A phenylalanine on a helix of the target, a DUF3253 domain-containing protein from Gammaproteobacteria, sits amid a binding site that mixes nonpolar and charged side chains. Facing it is a helical minibinder of 64 residues. Every structure and every effect on binding described here comes from computation, and none has been measured.

Target sequence: MISKSFAEDAFAERIRECMLELLIERGPGRTICVSEAAQTLALRIGFHWHDLMRPVRTVAASLGDAGVIEALQHERVVDIRVARGPVRLRLRAMAGQRSAQG

Starting binder: SFEKEFEAIKSLLEAGNLDEAMSKAKKLLEKYRKDPDLSIQVMMIFVVIENMMEERRRKEGGNQ

Here is the predicted structure of the unmutated complex.
């Protein structure tokens, strides 16, 4: 039986994989547009990229919560959940400095 | 209805009819494309179907 949570996890994982592959290929310190991630995912799975923008932003927010990436506008780190307009994404530098203790 | 068609896709997937499930998922996505809450559910199940098809190909193709 396929549950909603199983399907949600599978979808999110596919988006996460695509996004991280792009960021790694681009390199630390460099950014990608959210739309670029949506376009790449659309090519892989055959959807129209504009329909993927909302789910891609949701996954980006989750990765930000986990300390894996950061979202930027005008060279400033922003909260992608509240930011309006185009957002860029970047791998967080020095992953071993994640604040697990707060 | 969306619910009836969505459940049909899930049943095909659970029965191993991946090709038919994929075909129906593509049609359902286009039918509900203007409803973002429903179309995203179809996108989610589509990814599940693709993952299962990829796993099938790997096992049949002698994945190294």

At the start, the binder's third helix lies across that phenylalanine, F11, and reaches target R14. Its first helix meets target M1 and I2, and a binder loop meets target H48 and D51. Each round mutates the best design so far and is judged against it.

## Round 1

With M44->L, is the binder predicted to become less sticky toward the target?

Result: Yes, far less sticky. Binder M44, on helix 3, rests against target A7, E8 and F11, whereas the leucine variant cannot be placed reliably. A shorter, branched side chain may fit poorly here, so methionine stays.

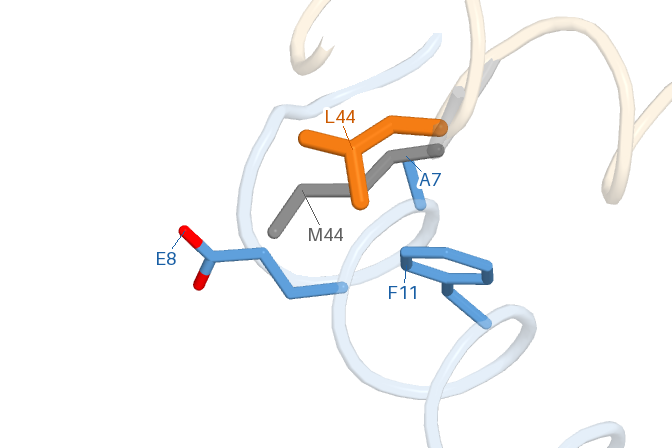
M44->L, with the old side chain in gray, the new one in orange, and target A7, E8 and F11 in blue. Here and below, any dashes link polar atoms that lie close in one sampled model; a bond that most other predictions lack is treated as absent in the text.

## Round 2

Would R33->Y, M44->N and V47->D together compromise the binder's hold?

Result: Yes, the predicted hold is far weaker, and no dependable binding mode emerges. The mutations remove the loop arginine that pairs with target D51, shorten residue 44, and put a charge where V47 touches target A10, F11 and R14. Any of these could be responsible.

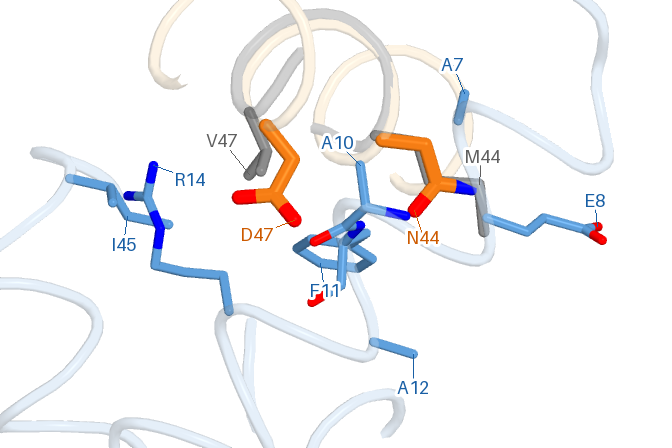
V47->D and M44->N, overlaid on the earlier design's pose, near target A7, E8, A10, F11 and R14.

## Round 3

In which direction does R33->K shift predicted affinity?

Result: Downward. Binder R33 lies against target H48 and forms a salt bridge with D51, while the lysine variant's placement is uncertain. Lysine keeps the positive charge, which suggests that arginine's reach or flat guanidinium group also matters.

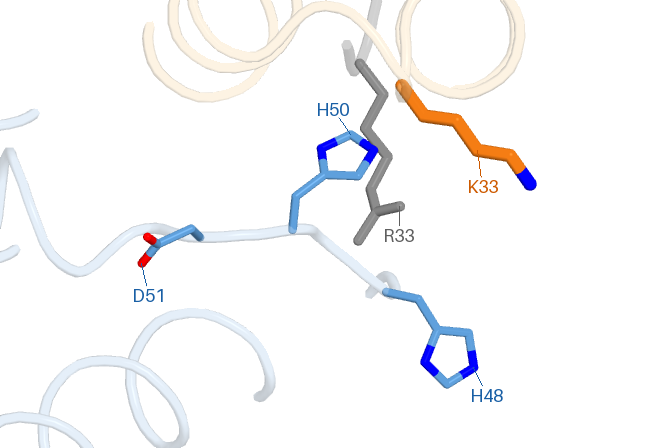
R33->K beside target H48 and D51.

## Round 4

Does L13->A leave the binder less sticky in the model?

Result: No, it is predicted to be stickier, and the mutation is carried forward. On helix 1, L13 presses on target I2. Alanine only grazes it, but neighboring binder E14 now leans on I2, so the trim may let this end of the target settle differently.

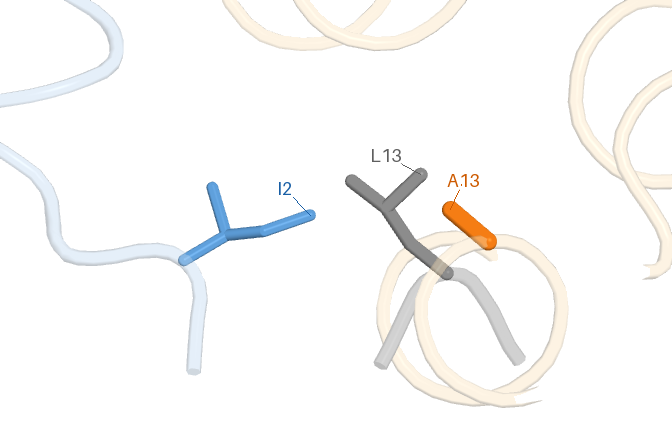
L13->A beside target I2.

## Round 5

Are V47->A, E50->W and N51->Q likely to loosen the binder's grip?

Result: Yes, the computed grip is much looser, with no convincing complex. All three original helix 3 residues meet target R14: V47 by packing, E50 by a salt bridge and N51 by a hydrogen bond. Disturbing that cluster is a plausible cause, though the effects cannot be separated.

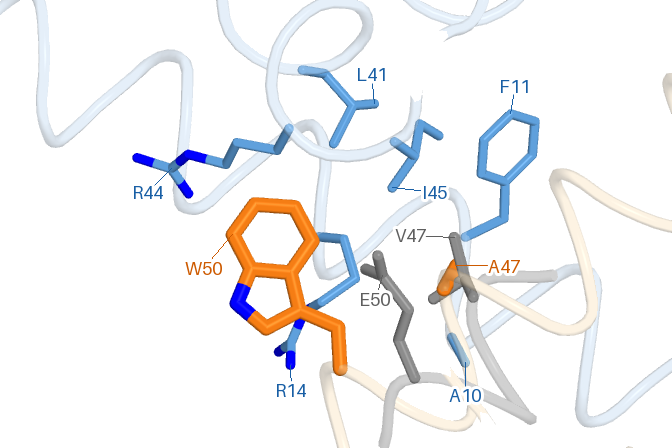
V47->A and E50->W near target A10, F11, R14 and I45.

## Round 6

Which way is affinity expected to move with N51->E?

Result: Downward; predicted affinity drops. The binder trades its hydrogen bond to target R14 for a salt bridge, which looks attractive on paper. Perhaps the new charge costs too much to strip of water, or is repelled by binder E50 next door.

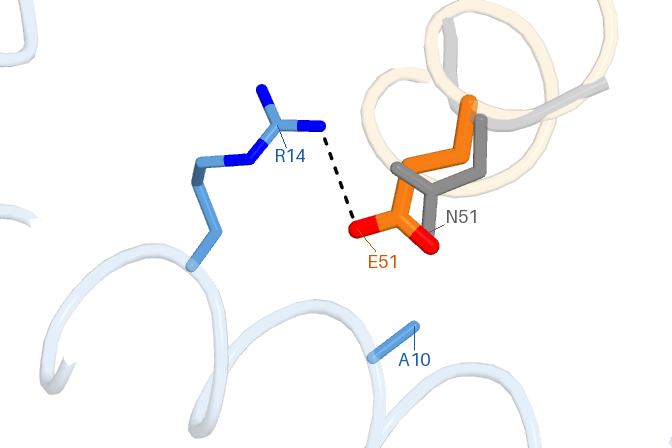
N51->E beside target A10 and R14.

## Round 7

With M44->Q, should we expect a less sticky binder?

Result: No, it is predicted to be far stickier, and Q44 joins A13 in the best design so far. Glutamine touches the same target residues as methionine, A7, E8 and F11, so the contacts alone do not explain the gain. Its similarly slender stem may preserve the fit while its amide better suits the polar surroundings of E8.

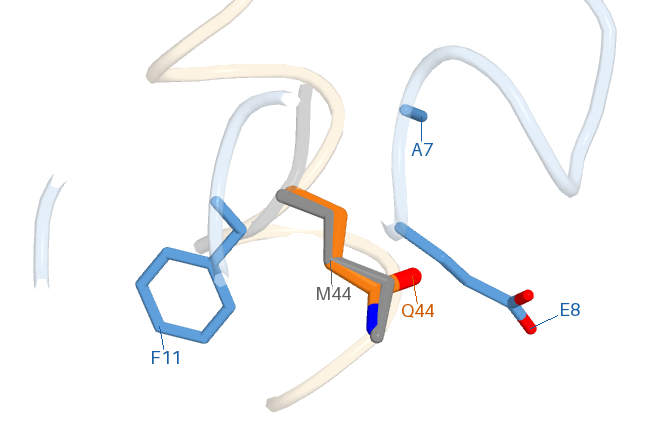
M44->Q beside target A7, E8 and F11.

## Round 8

Would P36->W, I45->F and V47->Y weaken the hold on the target?

Result: Yes, the modelled hold weakens greatly, and the binder finds no clear placement. Beforehand, binder P36 skims target R54, binder I45 touches target I2, and binder V47 sits against target F11. Three added aromatic side chains may crowd helix 3 off the surface.

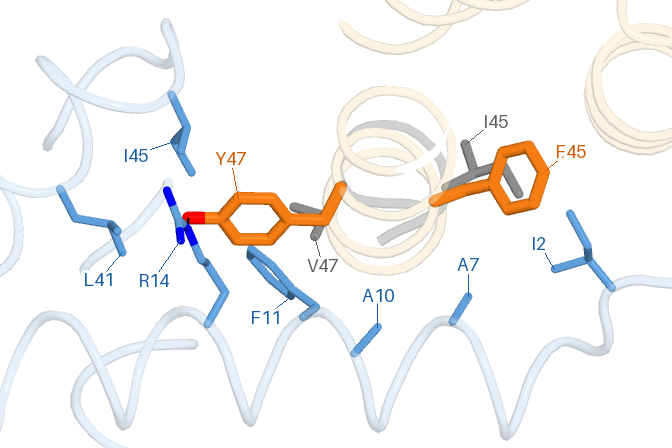
V47->Y and I45->F near target I2, A10, F11 and R14.

## Round 9

Does K10->F move predicted affinity up or down?

Result: Sharply down. Binder K10, on helix 1, lies along target I2 and hydrogen-bonds to its backbone. Phenylalanine still touches I2, but its ring cannot make that bond, and binder I45 also loses contact with I2. The ring may displace this part of the target.

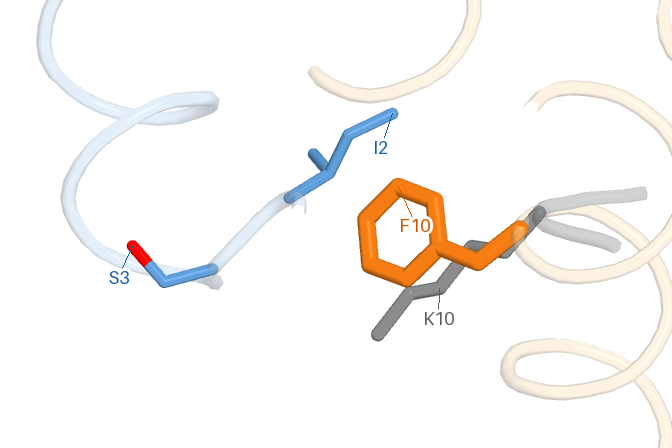
K10->F beside target I2 and S3.

## Round 10

Is the binder less sticky with V47->Y alone?

Result: Yes, it is predicted to be much less sticky. Tyrosine keeps valine's contacts with target A10, F11 and R14 and adds target I45. However, binder E50 and N51 lose their polar bonds to R14, and binder R33 leaves target H48. The extra bulk appears to cost the neighbors more than it contributes.

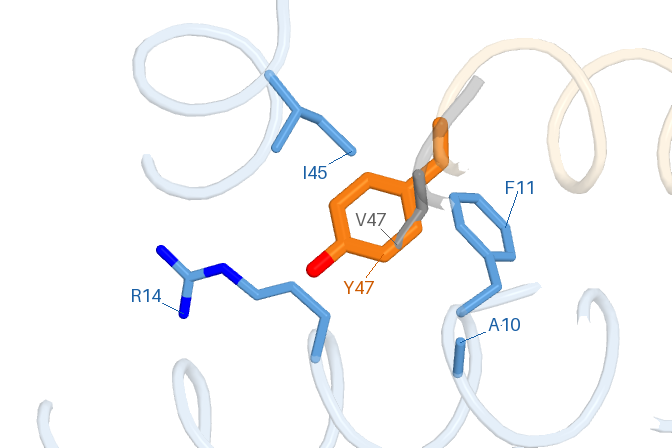
V47->Y among target A10, F11, R14 and I45.

## Round 11

Would R33->H compromise the binder's grip?

Result: Yes, the predicted grip weakens. Arginine's contact with target H48 and its salt bridge to D51 give way to a faint touch on D51. Histidine, shorter and mostly uncharged, probably cannot span the gap from the loop.

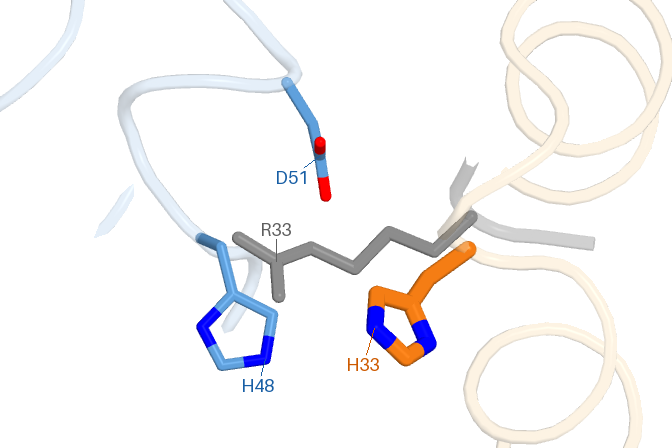
R33->H beside target H48 and D51.

## Round 12

In which direction do E14->A, M43->I and V47->Y shift affinity?

Result: Steeply downward, by prediction. Binder A14 only brushes target M1, giving up glutamate's bond to the I2 backbone, while binder I43 still meets target F11 and F47. Binder K10 loses target I2, and binder E50 its salt bridge to R14. New contacts, from binder Q41 to target K4 and binder M52 to target I2, do not compensate. Round 10 suggests the tyrosine could suffice to explain the drop.

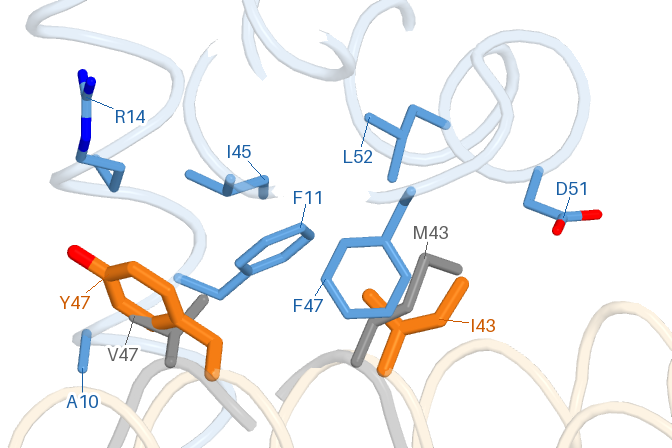
V47->Y and M43->I near target F11, R14, I45 and F47.

## Round 13

With V47->M, does modelled stickiness decline?

Result: Yes, it declines. Methionine keeps target F11 and R14 and reaches target I45, but leaves A10, and binder E50 again loses its salt bridge. Even a flexible side chain seems too long for the space valine fills.

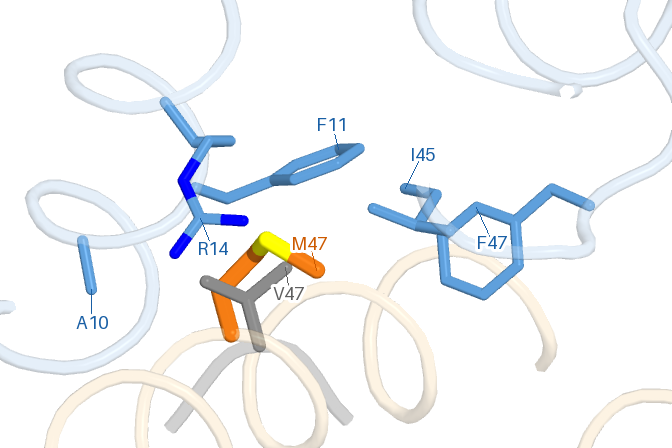
V47->M among target A10, F11, R14 and I45.

## Round 14

Is Q44->I likely to undermine the binder's hold?

Result: Yes, the computed hold is far weaker. Isoleucine still meets target A7, E8 and F11, but binder R33, V47 and V48 lose target H48, A10 and F6, respectively. Branching near the backbone may shift how helix 3 sits, consistent with leucine's poor showing here.

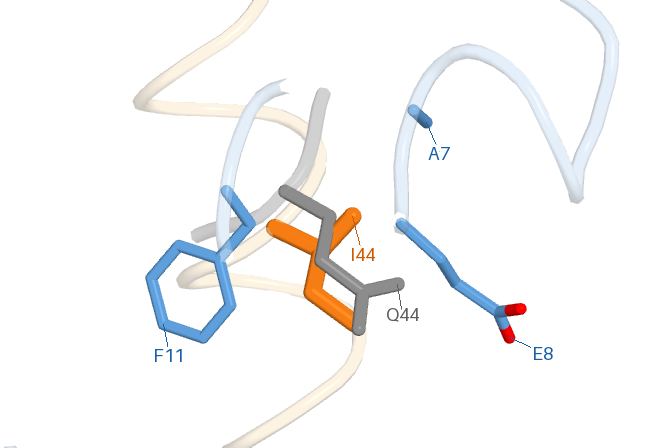
Q44->I beside target A7, E8 and F11.

## Round 15

Which way do E14->V, R33->G and D37->L move predicted affinity?

Result: Far downward, leaving no trustworthy arrangement of the two chains. Binder E14 bonds to the backbone of target I2, while binder R33 and D37 pair with target D51 and R54. None of the new side chains can make those polar links, and their combined loss may explain the result.

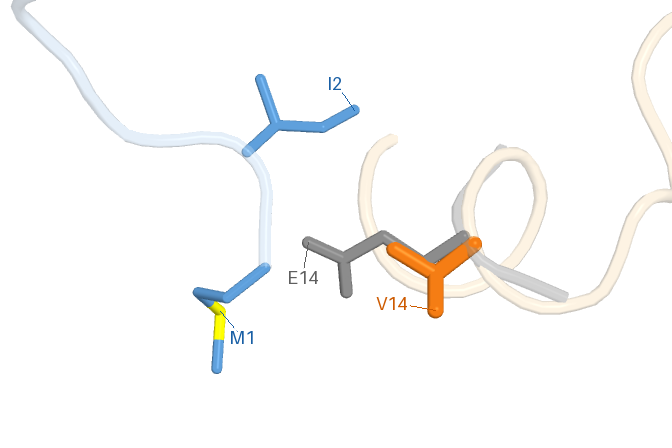
E14->V, overlaid on the earlier design's pose, beside target M1 and I2.

## Round 16

Do A13->Y, R33->N and E50->D make the binder less sticky?

Result: Yes, it is expected to be less sticky. Binder Y13 gains packing against target I2, and binder D50 preserves the salt bridge to R14. Yet N33 makes no lasting contact with the target, and binder E14 lets go of I2. Losing arginine is a reasonable suspect, though this round does not isolate it.

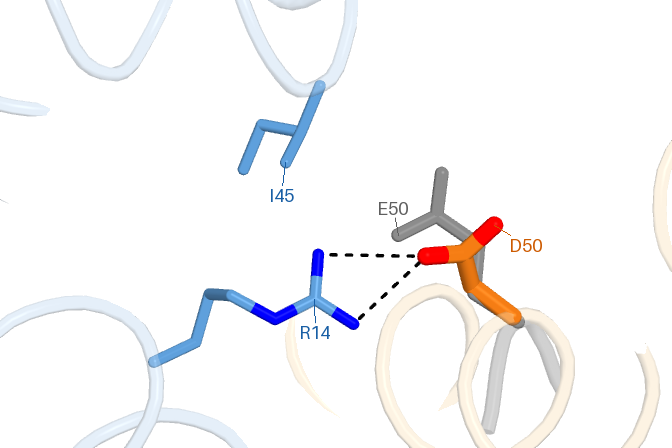
E50->D beside target R14 and I45.

## Round 17

Would A13->F, I40->L and F46->M compromise the hold on the target?

Result: Unlikely; the predicted hold tightens, and all three are carried forward. Binder F13 rests on target I2, residue 40 switches from target P55 to F11, and M46 covers target I45 as well as F47. Binder E30, V47 and E50 gain contact with target H48, F47 and I45, respectively. Broader packing may outweigh the loss of hydrogen bonds from binder K10 and E14 to the I2 backbone, but no single mutation can be credited.

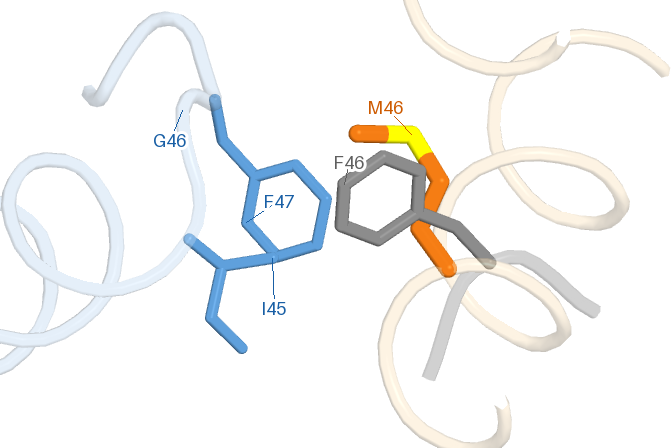
F46->M beside target I45, G46 and F47.

## Round 18

How does R33->N alone shift computed affinity?

Result: Downward. Asparagine scarcely reaches target D51, where arginine makes a salt bridge, and both it and binder E30 are out of contact with target H48. As with lysine and histidine, the replacement seems to lack arginine's combination of length, shape and charge.

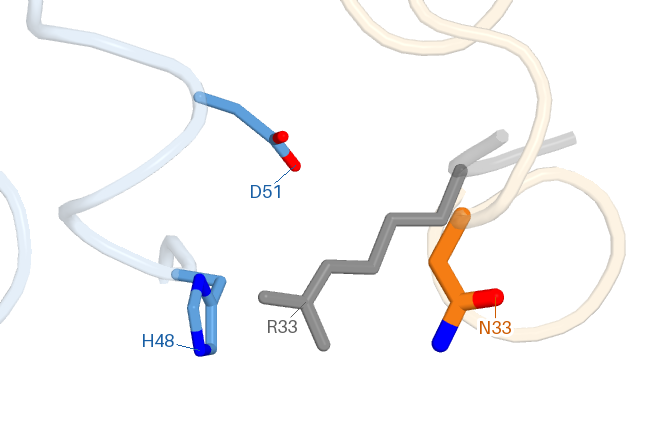
R33->N beside target H48 and D51.

## Round 19

With E14->R, does the binder become less sticky?

Result: No, it is predicted to be about equally sticky, and glutamate stays. Binder E14 touches target M1 and bonds to its backbone, whereas arginine finds no stable partner on the target. That contact apparently contributes little in this design.

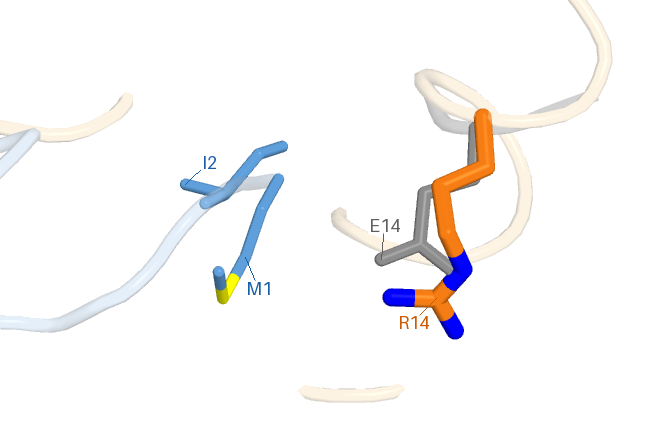
E14->R beside target M1 and I2.

## What the target wants

The best design overall comes from round 17. It carries L13->F, I40->L, M44->Q and F46->M relative to the start and is predicted to bind far better, with a confidently modelled interface.

Final binder: SFEKEFEAIKSLFEAGNLDEAMSKAKKLLEKYRKDPDLSLQVMQIMVVIENMMEERRRKEGGNQ

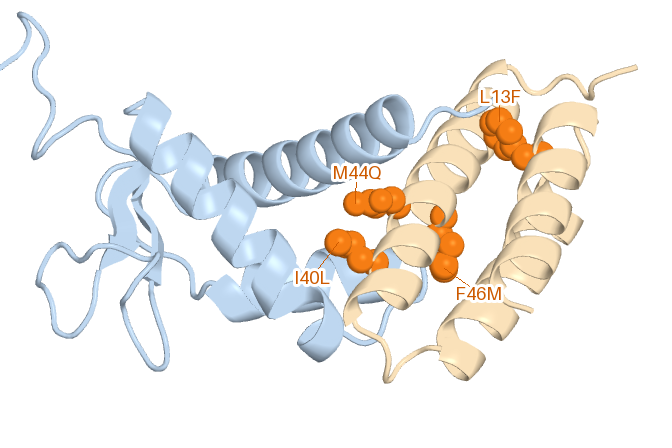
The final complex, with the target in pale blue, the binder in pale orange, and side chains that differ from the start as orange spheres.

The predictions favor a third helix fitted closely around target F11. Binder position 44 does best with glutamine, and position 47 with compact valine. Around them, nonpolar binder L40, M43 and M46 cover the patch formed by target F11, I45 and F47. At target R14, neutral binder N51 is preferred to glutamate, and binder E54 supplies the salt bridge in the final model.

At one edge, the predictions favor arginine at binder position 33, against target H48 and D51. At the other, they favor lysine at position 10, which surrounds target I2 together with binder F13, I45 and V48. Position 13 shows no simple size rule, and position 14 tolerates a reversal of charge.

The changes to avoid, by these predictions, are leucine or isoleucine at binder position 44, larger side chains at 47, phenylalanine at 10, glutamate at 51, and replacing R33, even with lysine.